Side-chain swaps in a minibinder against V-type ATP synthase subunit F

The target was V-type ATP synthase subunit F from Thermoprotei.

Target sequence: MSKAIFIGSDYFSGFFNLLGFSTYAYKGDCNNAIDFIEKNIESVKIVVLSRMIEPACINIIMKRLESQNVNYIIIPELSDIEKENIDEYYDRIIKTLIGM

Starting binder sequence: QPPFVFFSGNRGSSLPLARFARAYHEFLRVLRPVRRARRERRRRGGRDVRRERRELRRLVKAALVELAHALADFLRSS

Every structure and binding outcome described here was computed, and none was checked by experiment.

The first variant carried F7L, which the model said weakened the interface. On the binder's strand, Phe7 had rested against target Glu66, Asn69, Val70 and Tyr72 and shared a backbone hydrogen bond with Tyr72. Leucine still touched Tyr72 but lost the rest, including that bond. The broad ring probably helped hold the strand in position for pairing.

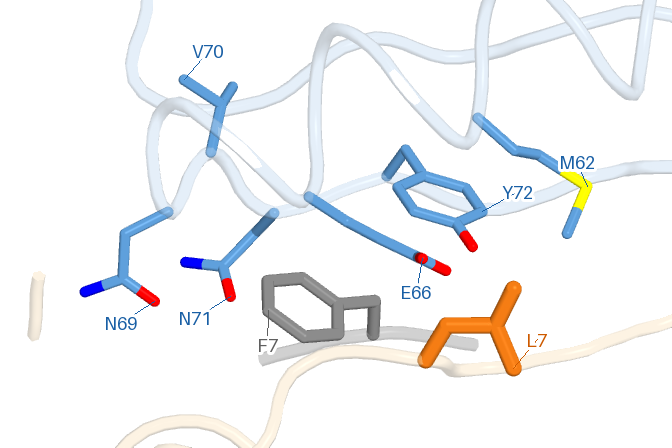
F7L beside target Glu66, Asn69, Val70 and Tyr72, with the old side chain gray, the new one orange and target residues blue. In every panel, a dashed line is a polar contact in that particular model; the text follows the consensus of the predictions, so the two can differ.

The sequence containing A21V was predicted to bind about as tightly as the starting design, which remained the running best. Ala21, in the binder's first helix, had only grazed target Ile73, Tyr90 and Ile93. Valine made fuller contact with target Tyr90, Ile94 and Leu97, but binder Leu17 lost target Ile46, perhaps cancelling the gain.

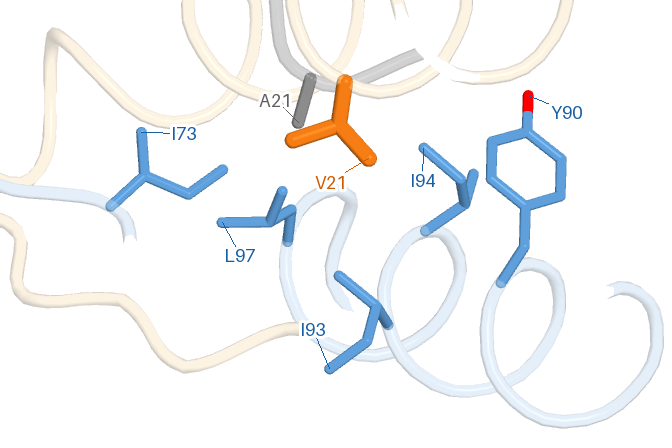
A21V among target Ile73, Tyr90, Ile93, Ile94 and Leu97.

According to the prediction, the F74S variant bound worse than the running best. Phe74, in the binder's second helix, had covered target Lys45, Ile46 and Asn71, whereas the small, polar serine scarcely reached Ile46. Contacts of binder Phe6 and Phe20 shifted too. Removing the ring likely left nonpolar surface uncovered.

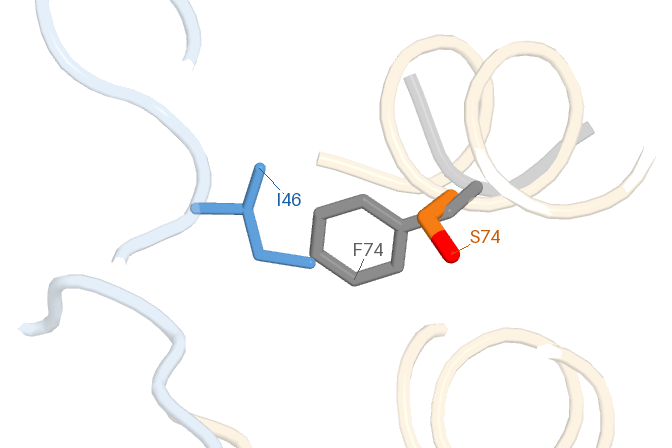
F74S near target Ile46, with the old binder laid onto the new pose.

L31Y in the binder's first helix was expected to lower affinity. Leu31 had nestled against target Phe12, Phe15 and Leu78, and tyrosine kept only Leu78. Its rigid ring and polar hydroxyl may have fitted poorly beside the target's phenylalanines, so that a bigger side chain touched less.

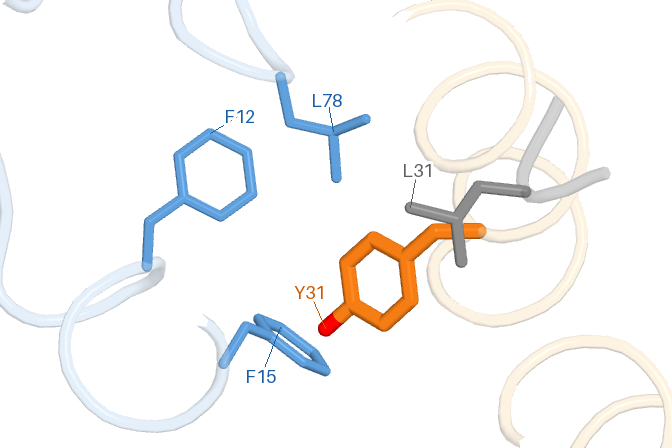
L31Y beside target Phe12, Phe15 and Leu78.

For the K61V variant, the computed verdict was beneficial, and it became the running best. Neither lysine nor valine at this position in the binder's second helix touched the target steadily, so the contacts did not explain the gain.

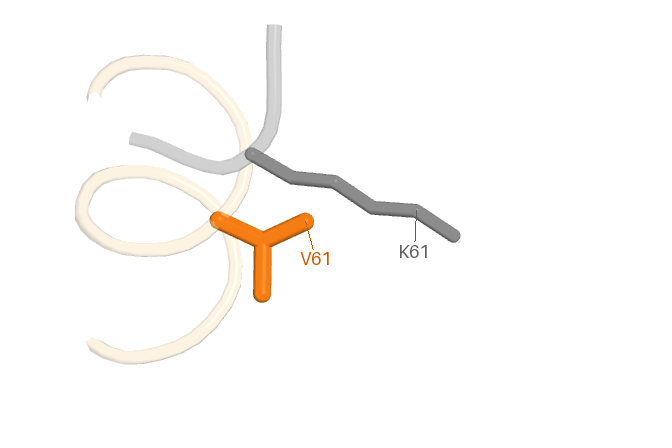
K61V, with no target residue close enough to be drawn.

The pair F6E and L75K was worth a look, because it greatly impaired predicted binding. On the binder's strand, Phe6 had lain against target Ile73, Ile93 and Leu97. Glutamate left that hydrophobic patch for a salt bridge with target Arg51 and a backbone hydrogen bond with Ile74. Binder Ser8 gained hydrogen bonds as well, but binder Phe4 lost much of its packing. In the second helix, Leu75 had leaned on target Lys45, which the new, like-charged lysine only brushed. The added polar bonds apparently could not repay the lost packing, though neither swap could be blamed alone.

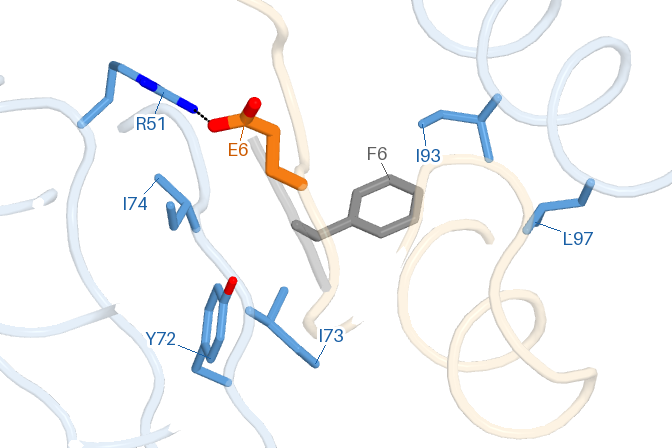
F6E among target Arg51, Ile73, Ile74, Ile93 and Leu97.

The model said L67F weakened the interface severely. Leu67, in the binder's second helix, had touched target Leu19. The variant could not be placed on the target reliably, so its new contacts were unknown, and crowding by the larger ring was only a possible cause.

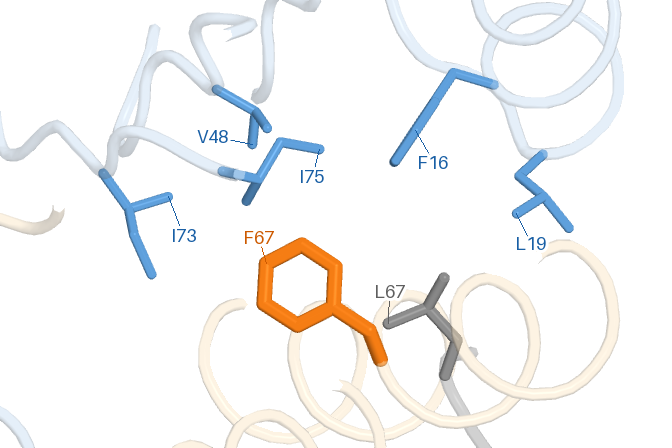
L67F with target Phe16, Leu19, Val48, Ile73 and Ile75.

The sequence containing V5L and Y24M bound with roughly unchanged tightness in the prediction, and neither swap was kept. On the binder's strand, Val5 had shared a backbone hydrogen bond with target Ile74, which leucine lost. In the first helix, Tyr24 had contacted target Phe12, Phe16 and Ile75 and hydrogen-bonded to the backbone of Pro76, while methionine touched Phe16 and Tyr90. New contacts from binder Phe6 to target Thr96 and binder Leu17 to target Leu97 may have offset the losses.

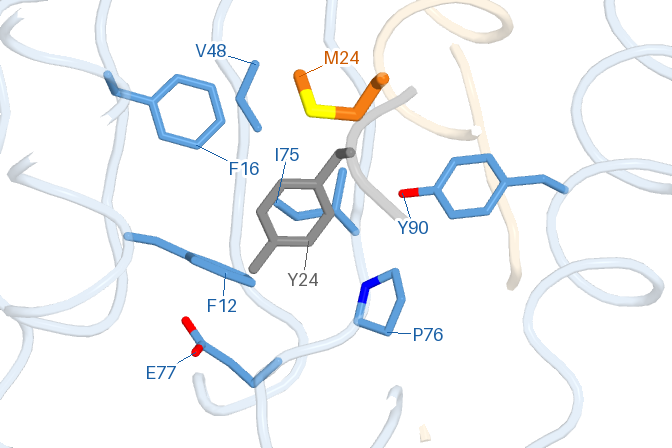
Y24M among target Phe12, Phe16, Ile75, Pro76 and Tyr90.

According to the prediction, the L64F variant bound better than the running best, and the swap was carried forward with K61V. Leu64, in the binder's second helix, had reached only target Phe15. Phenylalanine kept that contact and extended to Leu18 and Leu19 on the same target helix. Some contacts shifted elsewhere, but fuller coverage of this hydrophobic surface was a plausible reason for the gain.

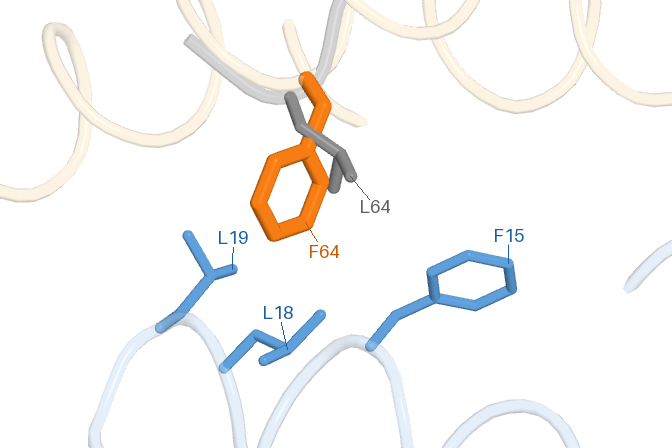
L64F beside target Phe15, Leu18 and Leu19.

A21H in the binder was expected to lower affinity sharply. In the running best, Ala21 touched target Tyr90 and hydrogen-bonded to it through its own backbone. Histidine reached target Ile73, Tyr90 and Leu97 but lost that bond, and binder Pro3 and Gly9 lost contacts too. Since valine had been tolerated earlier, histidine was probably too large or too polar for this hydrophobic spot.

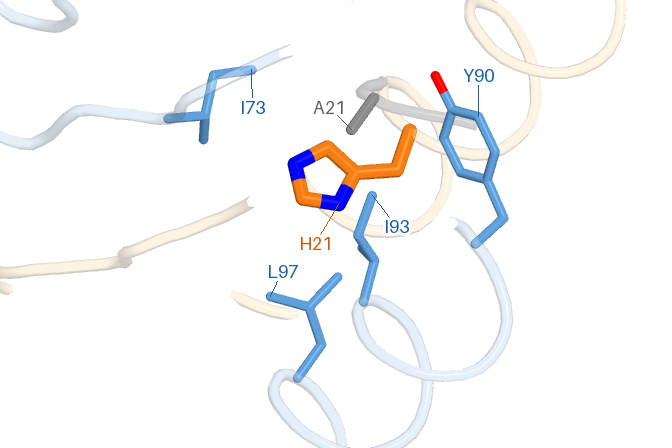
A21H among target Ile73, Tyr90, Ile93 and Leu97.

The G9V variant was assessed next, and the computed verdict was inconsequential, so it was not kept. Gly9, in a binder loop, had made backbone hydrogen bonds to target Asn69 and Asn71. Valine kept the bond to Asn71 and lay against target Asn69, Val70 and Asn71. The added packing seemed to balance the lost bond and the contacts shed by binder Leu15 and Leu28.

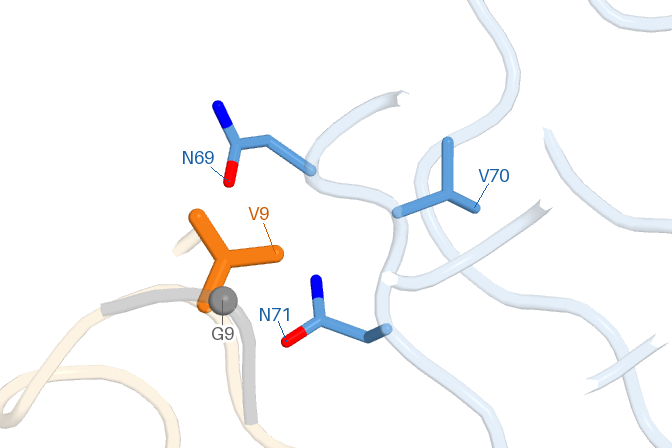
G9V beside target Asn69, Val70 and Asn71.

P2N with L15F deserved a look, because the pair impaired modelled binding. Binder Pro2, in the opening loop, had touched target Tyr89, and Leu15, in the first helix, had met target Ile94, Leu97 and Ile98. Neither replacement held a steady contact. Gains elsewhere, including a salt bridge from binder Arg39 to target Glu82, apparently fell short, and the share of each swap remained unknown.

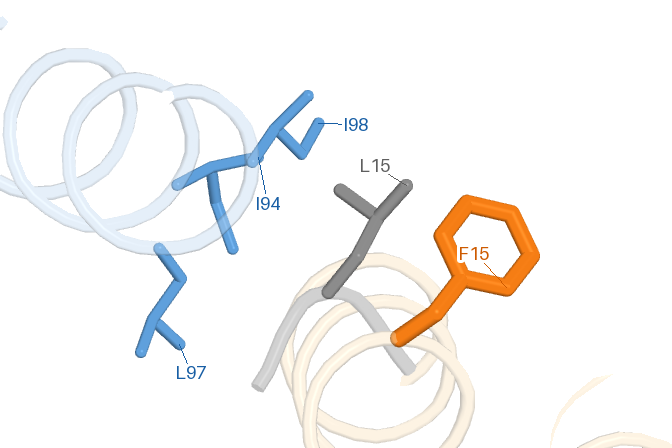
L15F with target Ile94, Leu97 and Ile98.

The model said P3F and V34L together strengthened the interface, and both joined the running best. Binder Pro3 had touched target Ile86 and Tyr89. Phenylalanine instead lay against target Pro76, Asp80 and Glu82, and its backbone hydrogen-bonded to Arg51. Position 34, in the binder's first helix, had no steady target contact before or after. The opening loop offered the more visible explanation, but neither swap was tested alone.

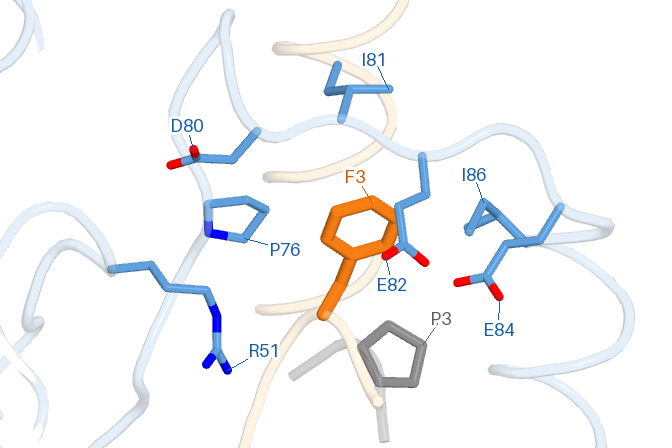
P3F among target Arg51, Pro76, Asp80, Glu82 and Ile86.

The sequence containing L28F was predicted to bind more loosely. Leu28, in the binder's first helix, had fitted among target Phe12, Pro76, Glu77, Leu78 and Ile81. Phenylalanine gave up Leu78 and reached Asp80 and Ile86, while contacts were both gained and lost nearer the binder's amino terminus. The extra bulk may have nudged the binder out of an already snug fit.

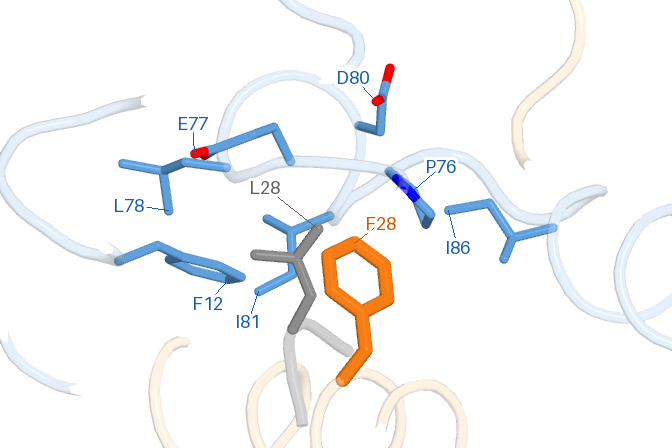
L28F among target Phe12, Pro76, Leu78, Asp80, Ile81 and Ile86.

According to the prediction, the R38E variant bound about as well as the running best, which stayed in place. Neither side chain at this position in the binder's first helix touched the target steadily, which probably explained why reversing the charge mattered little, despite some lost contacts elsewhere.

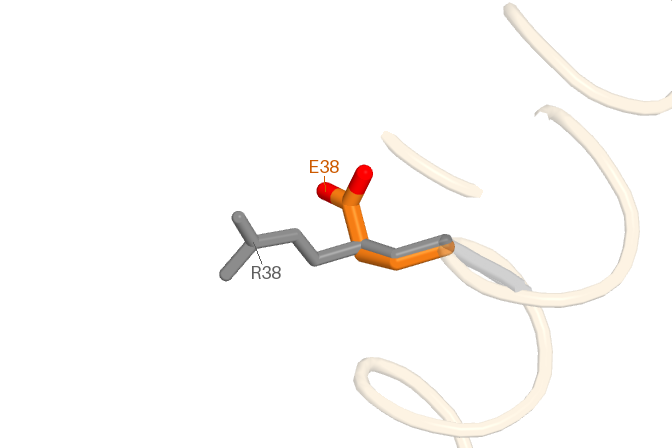
R38E, with the old binder laid onto the new pose and no target residue close enough to be drawn.

F7R on the binder's strand was expected to lower affinity. Arginine stayed against target Glu66 and Tyr72 but lost Asn69, Val70 and the backbone hydrogen bond with Tyr72, and it formed no salt bridge with Glu66. As with leucine, the result suggested that the flat aromatic ring supported strand pairing.

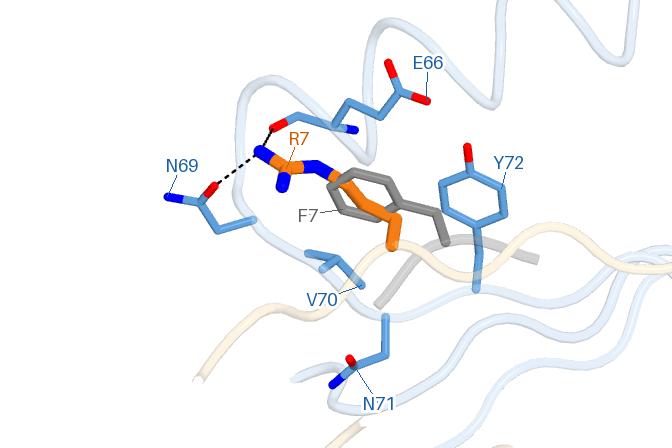
F7R beside target Glu66, Asn69, Val70 and Tyr72.

The best design overall carried P3F, V34L, K61V and L64F. It was predicted to bind far better than the starting design, and its interface was modelled with confidence.

Final binder sequence: QPFFVFFSGNRGSSLPLARFARAYHEFLRVLRPLRRARRERRRRGGRDVRRERRELRRLVVAAFVELAHALADFLRSS

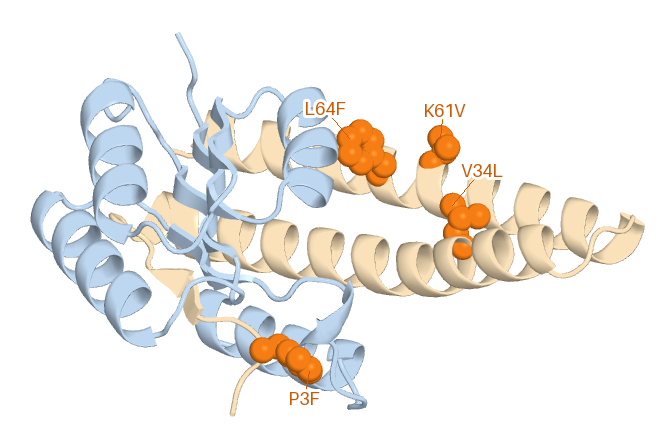
The final complex, with the target pale blue, the binder pale orange and the side chains that differ from the start as orange spheres.

Taken together, the predictions favored a largely hydrophobic interface with a paired strand, in which binder Val5 and Phe7 made backbone hydrogen bonds with target Ile74 and Tyr72. Among the side chains tried, they preferred phenylalanine at binder position 7, at 64 against target Phe15, Leu18 and Leu19, and at 74 against target Lys45, Ile46 and Asn71. Leucine was preferred to an aromatic ring at binder positions 28, 31 and 67, and position 21 suited a small nonpolar residue, alanine or valine. Support for binder Pro2, Phe3, Phe6, Leu15, Leu34 and Leu75 came only from paired swaps, while Val61 helped for no visible reason. Binder positions 9 and 38 tolerated the swaps tried, as did 5 and 24 together.

The predictions argued against removing the binder's rings at 7 and 74, enlarging leucines that already fitted, and putting histidine at 21. Less directly, they also argued against trading hydrophobic packing for charged side chains, even when a salt bridge resulted.